# Editing a nanobody against a RelE/StbE family toxin

The target is the addiction module toxin of the RelE/StbE family from Microgenomates group.

Target sequence, numbered sequentially from its first residue: MDKKFEVYTLKKIDKHLNRIHPNDKKRILGYFVKLYDSPFPKGFDIIKLEGTINSFRARIGKVRIIYTVNYKQKEIIIIKVKYRKNAYRN

Starting nanobody and first template, numbered the same way rather than by an antibody scheme: QVQLQESGGGLVQAGGSLRLSCAASGSIDDDWRMGWYRQAPGKQRELVAVILGEGTTYADSVKGRFTISRDNAKNTVYLQMDSLRPEDTAVYYCNARRIEPSAPSYWGQGTQVTVSS

Co-folded model of the target and the binder:
């Protein structure tokens, strides 16, 4: 039996999602569903954050997501969601 | 504060179809993570399908046969079950939660699905 990851957010992230534009929010929620299947969905810009234990950053359109992966418990926790502050510089 | 009521279960022959409904009291929308779980006798409850926003995922054992969908106007989530097999026999539960872990998780009472060979 393949066990999916469970995906959660911190409390503050739930509030932040309500302030994101609807189209961007749909894209972010779609990414959360992909994380059920894999912490590293194909086709996304994902990097491991140095100096952290299993934390990763993904770029989802104009939005940056940071999350941690607990492989033993099969849990992924979204710890930051924010617009790319300087999208026109990147 | 959300109450969930499943319906649509029953007895069906192998190869048949059923559609389960999960009606929610109170407001659920695309921000809610809705899921279907099932539990056969003597087995652990297992995830069947998840819908969050427009995204869906399925247990490998039901991919291609089951479809989860949502009608926000009716506050209802569905599980269309096609090509049913005896191993799909279980009590099916609807689950609703925010993806924030301290938020409450709500469960329905369950609906029995029995697939005869």
């Amino acid at each position: 039996m393949d066990k999916k990851f469970e995906v959660y957010t911190l409390k503050k992230i739930d509030k932040h999602l309500n302030r994101i534009h609807p189209n961007d929010k749909k894209r972010i929620l779609g990414y959360f569903v992909k994380l059920y299947d894999s912490p590293f969905p194909k086709g996304f810009d994902i990097i491991k954050l140095e100096g952290t234990i299993n934390s990763f950053r993904a770029r989802i359109g104009k939005v940056r997501i940071i999350y941690t992966v607990n492989y033993k418990q099969k849990e992924i926790i979204i710890i930051k969601v924010k617009y790319r502050k300087n999208a026109y510089r990147n | 504060q959300v109450q969930l009521q499943e319906s649509g279960g029953g007895l069906v022959q192998a190869g048949g179809s059923l559609r389960l409904s999960c009606a929610a009291s109170g407001s659920i929308d695309d921000d809610w993570r809705m899921g279907w779980y099932r539990q056969a006798p003597g087995k652990q409850r297992e995830l069947v399908a998840v819908i969050l926003g427009e995204g869906t995922t399925y247990a490998d054992s039901v991919k291609g046969r089951f479809t989860i969908s949502r009608d926000n106007a009716k506050n209802t989530v569905y599980l269309q079950m096609d090509s049913l097999r005896p191993e799909d026999t279980a009590v099916y539960y609807c689950n609703a939660r925010r993806i924030e872990p301290s938020a409450p998780s709500y469960w329905g009472q369950g609906t029995q699905v029995t697939v005869s060979s």

All structures here are computed models, and the direction of each change in binding was likewise predicted by computation, with no measurement to confirm it.

## G55S with I99L

Predicted affinity for the target after G55S and I99L: improved, by a large margin. Both edits entered the template.

Position 55 lies in CDR2, near V33 on a target helix. G55 made almost no contact there, whereas S55 packed against V33. Position 99 lies in CDR3, where I99 paired backbone to backbone with T9 on a target strand and packed on T9 and F32. L99 kept all of these contacts. The added side chain at 55 may have helped, but the edits were made together, so the gain cannot be assigned to either one.

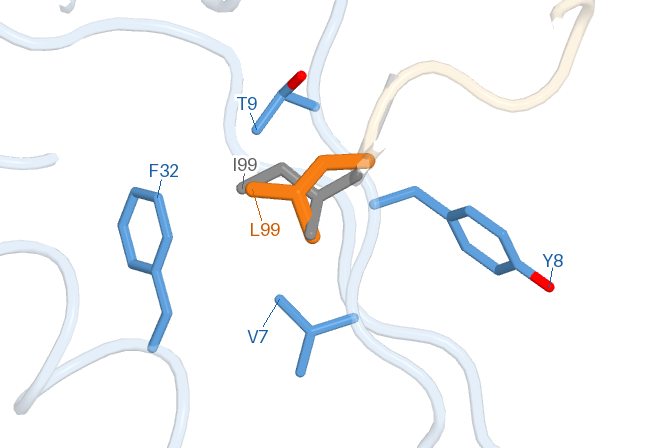
I99L in close-up, with the old side chain in gray, the new one in orange and target residues V7, Y8, T9 and F32 in blue. Here and below, any dashes link polar atoms that lie close in one sampled model; the discussion ignores those that don't recur across predictions.

## R97N

Per the model, R97N probably lowered affinity for the target, and by a wide margin. The template kept R97.

R97, in CDR3, formed a salt bridge with the target's E6, and its side chain also hydrogen-bonded to the backbone of V7 and to Y36 while packing on Y8. The model of the variant was too uncertain for the contacts of N97 to be read. Asparagine is shorter and uncharged, so it could not have replaced the salt bridge with E6, which is a likely reason for the predicted loss.

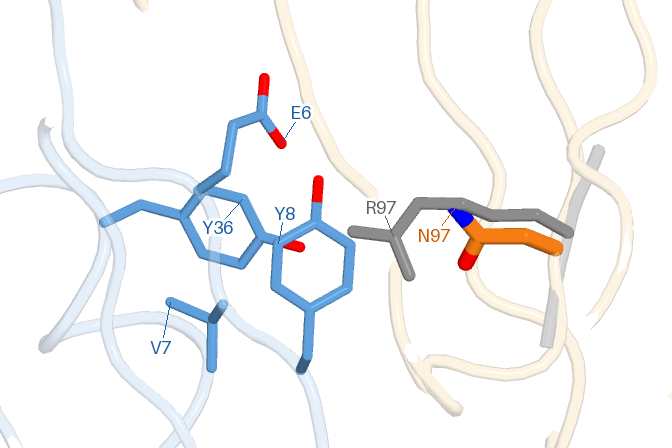
R97N in close-up, with target residues E6, V7, Y8 and Y36.

## L99N

Under L99N, the predicted affinity of this binder moved downward, a plain loss. L99 stayed.

The backbone pairing between position 99 and the target's T9 survived the edit, as did packing on T9. What disappeared was the contact with F32, an aromatic residue on a target helix. Asparagine is polar and leucine is not, so the likely cost was a poorer match to F32. A preserved backbone contact did not make the side chain unimportant.

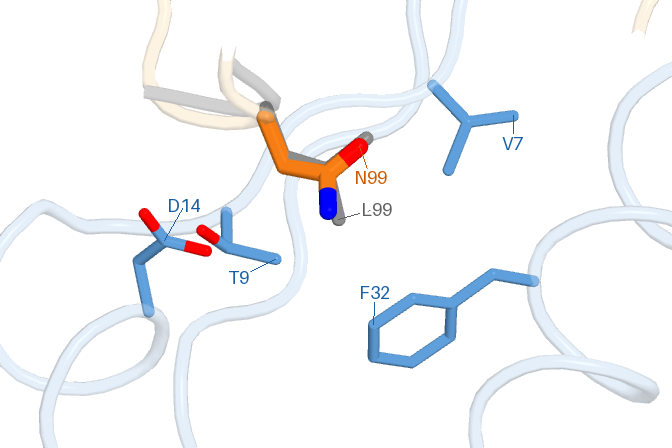
L99N in close-up, with target residues V7, T9, D14 and F32.

## L52Y with S55E

Entry for the variant carrying L52Y and S55E. Predicted verdict: a badly impaired binder. Neither edit was kept.

Both positions are in CDR2. In the template, L52 packed on the target's L29, F32 and V33, and S55 packed on V33. No reliable placement emerged for Y52 or E55, so their new contacts are unknown. One plausible cause is that the pair put a bulkier ring and a negative charge where two small or medium side chains had met a largely hydrophobic surface. The variant does not show which edit did more harm.

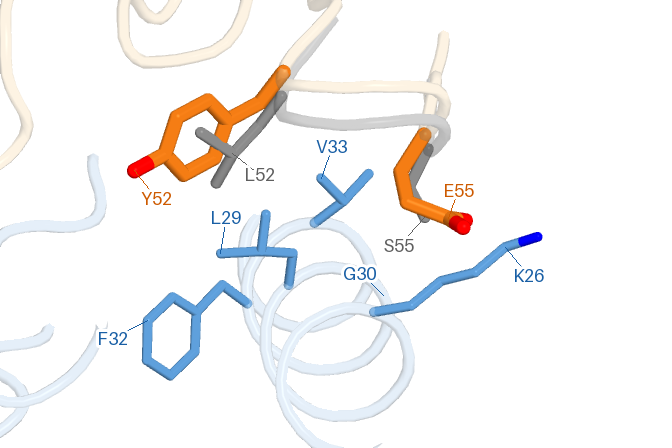
S55E and L52Y in close-up, with target residues K26, L29, G30, F32 and V33.

## V50R with L52N

Predicted affinity after V50R and L52N stood far below that of the template, which remained unchanged.

V50, also in CDR2, packed on the target's Y36, while L52 filled its place against L29, F32 and V33. Here again the modelled pose was too doubtful to say what R50 and N52 touched. Both edits replaced a hydrophobic side chain with a polar or charged one, and the loss of nonpolar packing probably contributed. Their separate effects remain unknown.

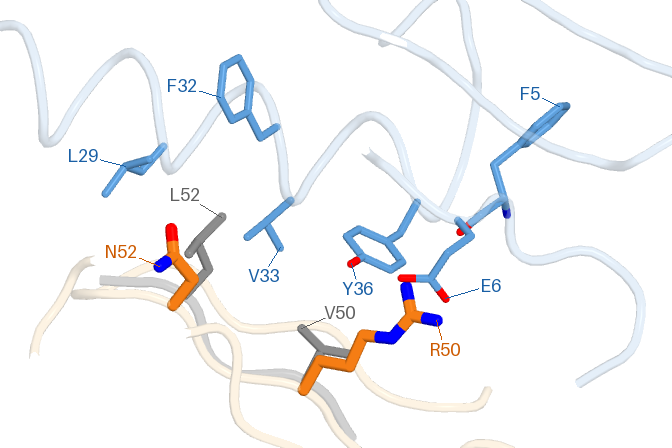
L52N and V50R in close-up, the variant laid onto the template's pose, with target residues F5, E6, L29, F32, V33 and Y36.

## L52E

L52E against the target: strongly unfavorable, by prediction. L52 was retained.

This variant changed position 52 alone. Leucine had offered a nonpolar side chain to L29, F32 and V33 on the target's helices; glutamate brought a negative charge instead. The model gave no dependable pose, so no replacement contacts can be described. Burying a charge against nonpolar residues is generally costly, which is the likely explanation.

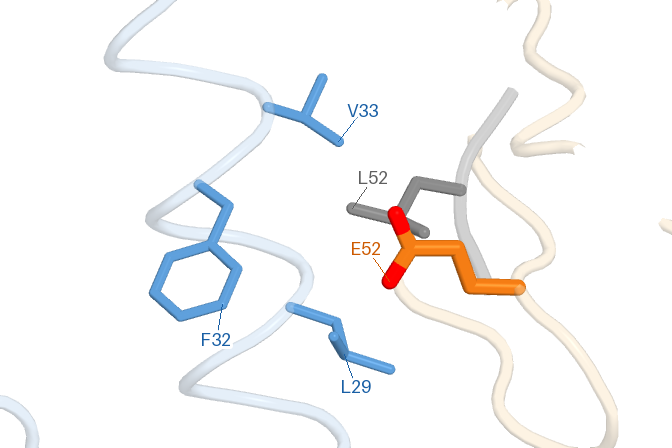
L52E in close-up, with target residues L29, F32 and V33.

## Y58F with E100S

Predicted affinity for the target after Y58F and E100S: improved, a plain gain. Both edits joined S55 and L99 in the template.

Position 58, in CDR2, met the target's K4 through its backbone, and that hydrogen bond was present with either tyrosine or phenylalanine. In CDR3, E100 had packed on K11, and the smaller, uncharged S100 still did. The listed contacts were therefore the same before and after, and they do not explain the gain. Nor can it be divided between the two edits.

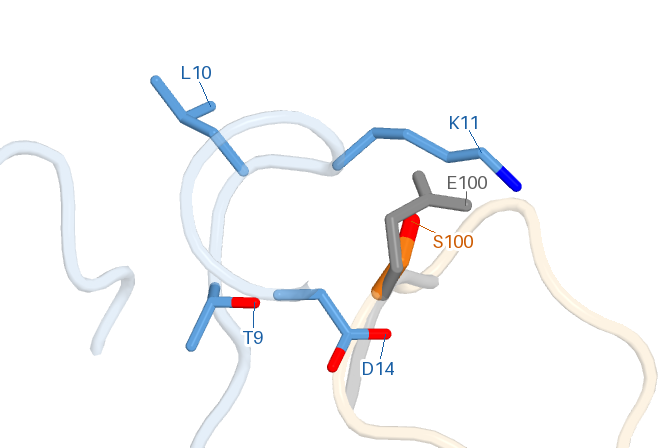
E100S in close-up, with target residues T9, L10, K11 and D14.

## L52W

Per the model, L52W probably lowered affinity for the target, again by a large amount. The template kept L52.

On its own, W52 looked well placed: it packed on V7, T9, L29, F32 and Y36 of the target, though no longer on V33. The neighboring loop paid for it. L99 lost its backbone pairing with T9 and its packing on T9 and F32, and packed on K11 instead. S100 took up a backbone pairing with T9, and R33 kept a hydrogen bond to Y36. Tryptophan is much larger than leucine, so it probably displaced CDR3 from its earlier position.

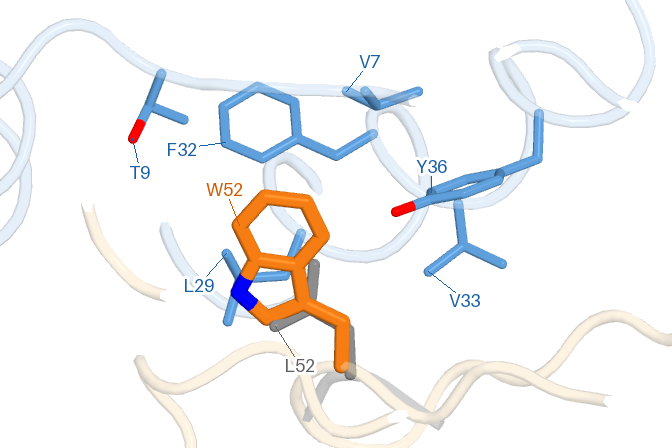
L52W in close-up, with target residues V7, T9, L29, F32, V33 and Y36.

## S100R

Under S100R, the predicted affinity of this binder moved downward, a plain loss. S100 stayed.

S100 had packed on the target's K11. R100 still packed there, and it also packed on D14 and formed a salt bridge with it. By contact alone the edit looks like a gain, so the contacts do not explain the result. The lesson is a general one: a new salt bridge in a model is not by itself evidence of tighter binding.

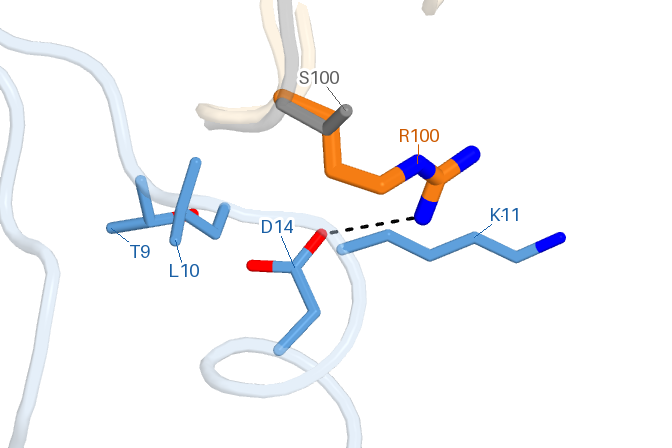
S100R in close-up, with target residues T9, L10, K11 and D14.

## R98N

Entry for the R98N variant. Predicted verdict: a severely impaired binder. R98 remained in the template.

R98, in CDR3, formed a salt bridge with D14 on a target helix. N98 had only marginal contact with D14. Since this was the sole edit, the loss belongs to it, and the likely reason is the missing positive charge opposite D14.

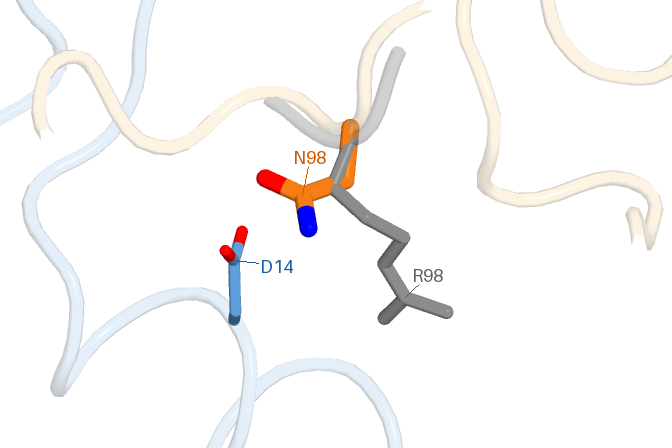
R98N in close-up, with target residue D14.

## P101I

Predicted affinity after P101I stood above that of the template, a plain gain. I101 was carried forward.

P101, near the end of CDR3, had packed on Y8 of a target strand. I101 kept that contact, added packing on I77 of another strand segment, and paired backbone to backbone with T9. S100 beside it now packed on D14. The gain belongs to this single edit and probably reflects the wider hydrophobic contact with Y8 and I77, perhaps with help from the new backbone pairing.

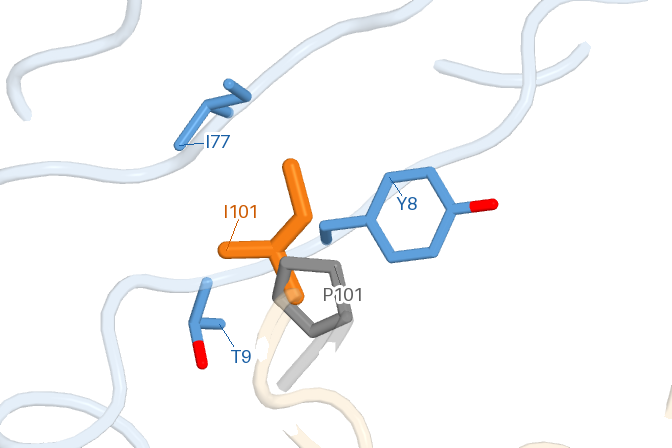
P101I in close-up, with target residues Y8, T9 and I77.

## R98L with I101F

R98L and I101F against the target: unfavorable, by prediction, though not drastically so. The template kept R98 and I101.

F101 reproduced every contact of I101: packing on Y8 and I77, and the backbone pairing with T9. L98, by contrast, hardly met D14, where R98 had formed a salt bridge. S100 gained a backbone hydrogen bond to T9 but lost its packing on D14. The missing charge pair at position 98 is the likelier cause, although the variant does not separate the edits.

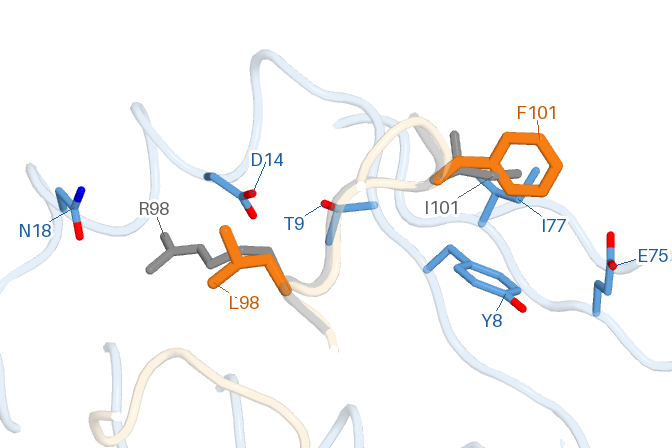
I101F and R98L in close-up, with target residues Y8, T9, D14, N18, E75 and I77.

## T57R with S100W

Predicted affinity for the target after T57R and S100W: reduced, and heavily. Neither edit was adopted.

T57, in CDR2, had packed on V33 and Y36 and hydrogen-bonded to D37. R57 formed a salt bridge with D37 and still packed on V33, but it lost Y36 and lay near the like-charged K34. W100 packed on both K11 and D14. Elsewhere, L47 lost its packing on Y36, F58 its backbone hydrogen bond to K4, and I101 its packing on I77. Two much larger side chains probably disturbed the surrounding fit, with their shares unresolved.

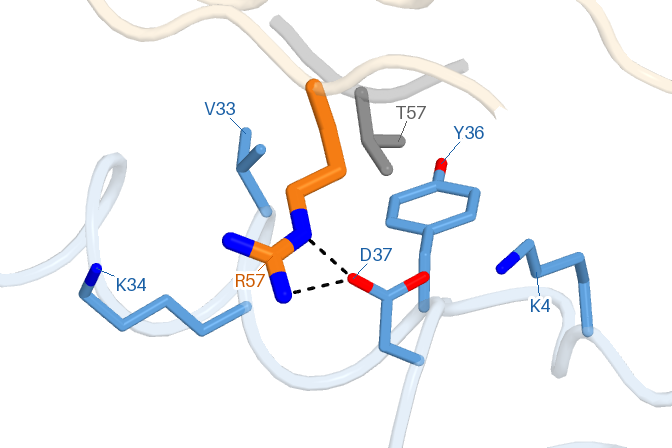
T57R in close-up, with target residues K4, V33, K34, Y36 and D37.

## R97M with R98H

Per the model, R97M and R98H together probably lowered affinity for the target by a wide margin. Both arginines stayed.

M97 kept only the packing on Y8, losing the salt bridge with E6 and the hydrogen bonds to Y36 and the backbone of V7. H98 did better, hydrogen-bonding to D14 and packing on it in place of the salt bridge. Packing of E54 on K26 and of S100 on D14 also disappeared. Methionine carries no charge to answer E6, a probable part of the loss, but the edits were not tested apart.

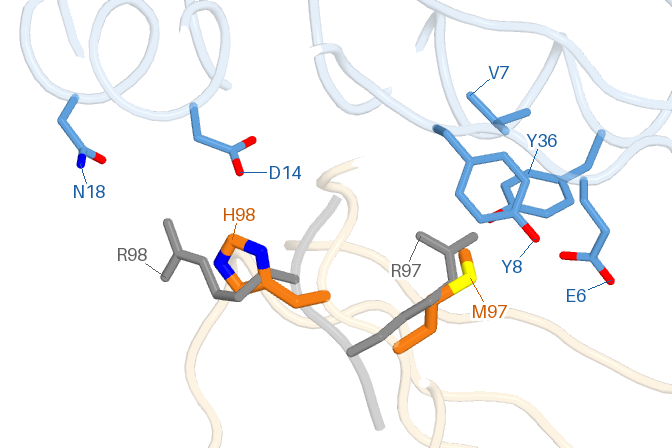
R97M and R98H in close-up, with target residues E6, V7, Y8, D14, N18 and Y36.

## D31S with F58I

Under D31S and F58I, the predicted affinity of this binder hardly moved. With no clear gain, the template kept D31 and F58.

D31, in CDR1, had formed a salt bridge with the target's K25; S31 made a hydrogen bond to it instead. I58 retained the backbone hydrogen bond to K4, and R98 added packing on D14. The partners at K25 and K4 were thus preserved, which may be why little changed, though opposite small effects could also have cancelled.

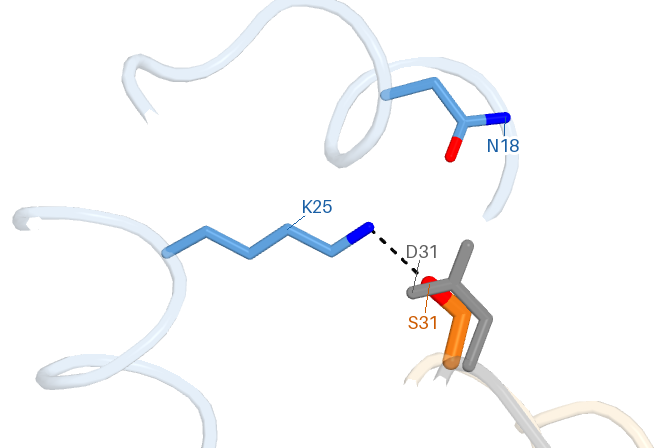
D31S in close-up, with target residues N18 and K25.

## L52V with R97H

Entry for the variant carrying L52V and R97H. Predicted verdict: a greatly impaired binder. The template was left alone.

V52 still packed on L29 and V33 but no longer on F32. H97 kept only Y8, without the salt bridge to E6 or the hydrogen bonds to Y36 and the V7 backbone. E54 lost its packing on K26, and L99 its packing on T9. The lost contacts of R97 probably mattered, but the shorter valine may have contributed too.

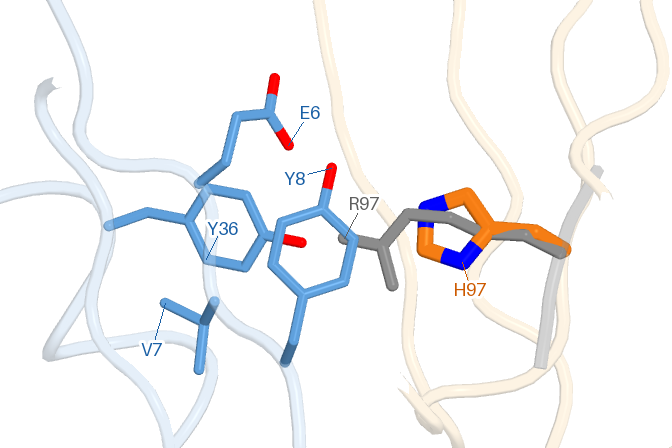
R97H in close-up, with target residues E6, V7, Y8 and Y36.

## T57E with S100M

Predicted affinity after T57E and S100M stood below that of the template, a plain loss. T57 and S100 stayed.

E57 packed on D37 but set a negative charge beside that negative residue, and it lost the packing on V33 and Y36. M100 packed on K11 rather than D14. R33 gained packing on Y36, while D60 also came near D37 and F58 lost its backbone hydrogen bond to K4. Repulsion at D37 is a likely contributor, with the role of M100 unsettled.

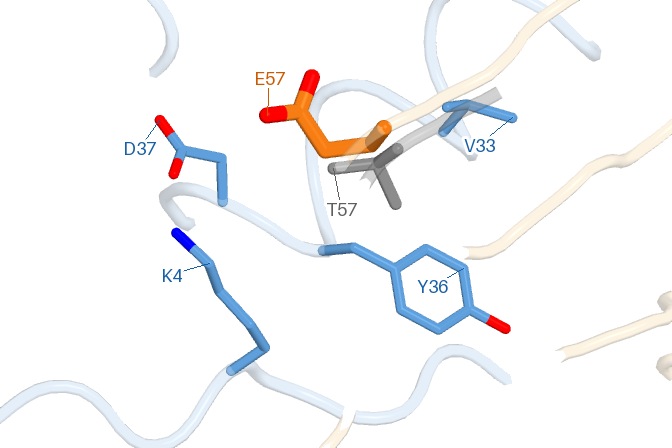
T57E in close-up, with target residues K4, V33, Y36 and D37.

## L99R with I101V

L99R and I101V against the target: unfavorable, by prediction, a plain loss. Neither edit entered the template.

R99 kept the backbone pairing with T9, packed on D14, L17, L29 and F32, and formed a salt bridge with D14, but it also lay near the like-charged K25. V101 kept Y8 and its backbone pairing with T9 but lost I77. S100 lost its packing on D14. The charge placed near K25 and the smaller side chain at 101 may both have counted; the variant cannot rank them.

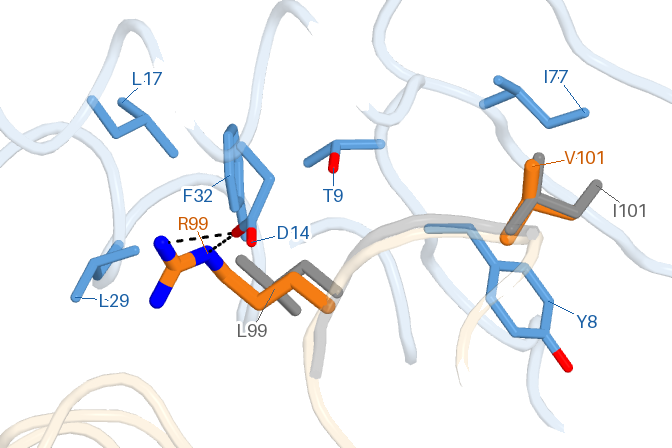
L99R and I101V in close-up, with target residues Y8, T9, D14, L17, L29, F32 and I77.

## The final design

The best design was the template reached with P101I. It carried G55S, Y58F, I99L, E100S and P101I, and its predicted affinity was far above that of the starting nanobody.

Final nanobody sequence: QVQLQESGGGLVQAGGSLRLSCAASGSIDDDWRMGWYRQAPGKQRELVAVILGESTTFADSVKGRFTISRDNAKNTVYLQMDSLRPEDTAVYYCNARRLSISAPSYWGQGTQVTVSS

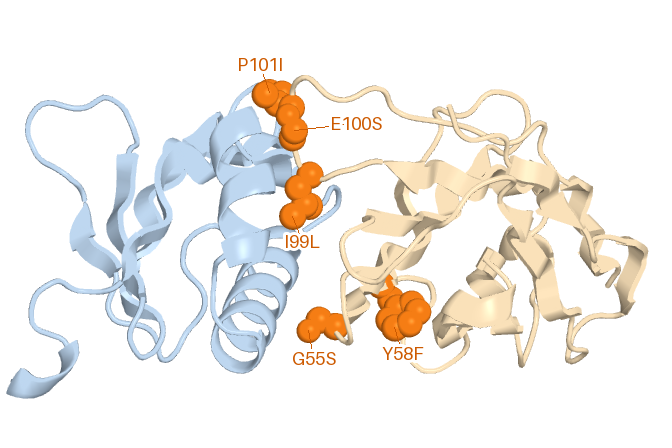
The whole final complex, with the target in pale blue, the binder in pale orange and the side chains that differ from the start as orange spheres.

## What this target wants from a binder

The predictions favor positive charge at two neighboring CDR3 positions. R97 answers E6 and also reaches Y8, Y36 and the backbone of V7; R98 answers D14. Replacing either arginine with asparagine alone brought a large predicted loss, and every other variant that changed them also lost.

They favor a medium-sized hydrophobic side chain at position 52, against L29, F32 and V33. Glutamate and tryptophan each failed there alone, so both charge and excess bulk are best avoided. Tyrosine, asparagine and valine appeared only in losing pairs.

At 99, leucine suits F32 better than asparagine does, while arginine lost only in company with another edit. At 101, isoleucine is favored over proline, with packing on Y8 and I77. Phenylalanine and valine there were never tested alone.

Small side chains are the safer choice at 55, 57 and 100. Serine at 100 was predicted to be better than arginine in a direct test; the evidence against larger or charged residues at 55 and 57 comes only from paired edits. Position 58 meets K4 through its backbone and appears more tolerant, as does position 31 opposite K25, though that too rests on a paired edit.

Above all, the predictions favor keeping the whole interface in register. W52 and R100 both gained contacts and still lost, so a new contact is worth only what it leaves undisturbed.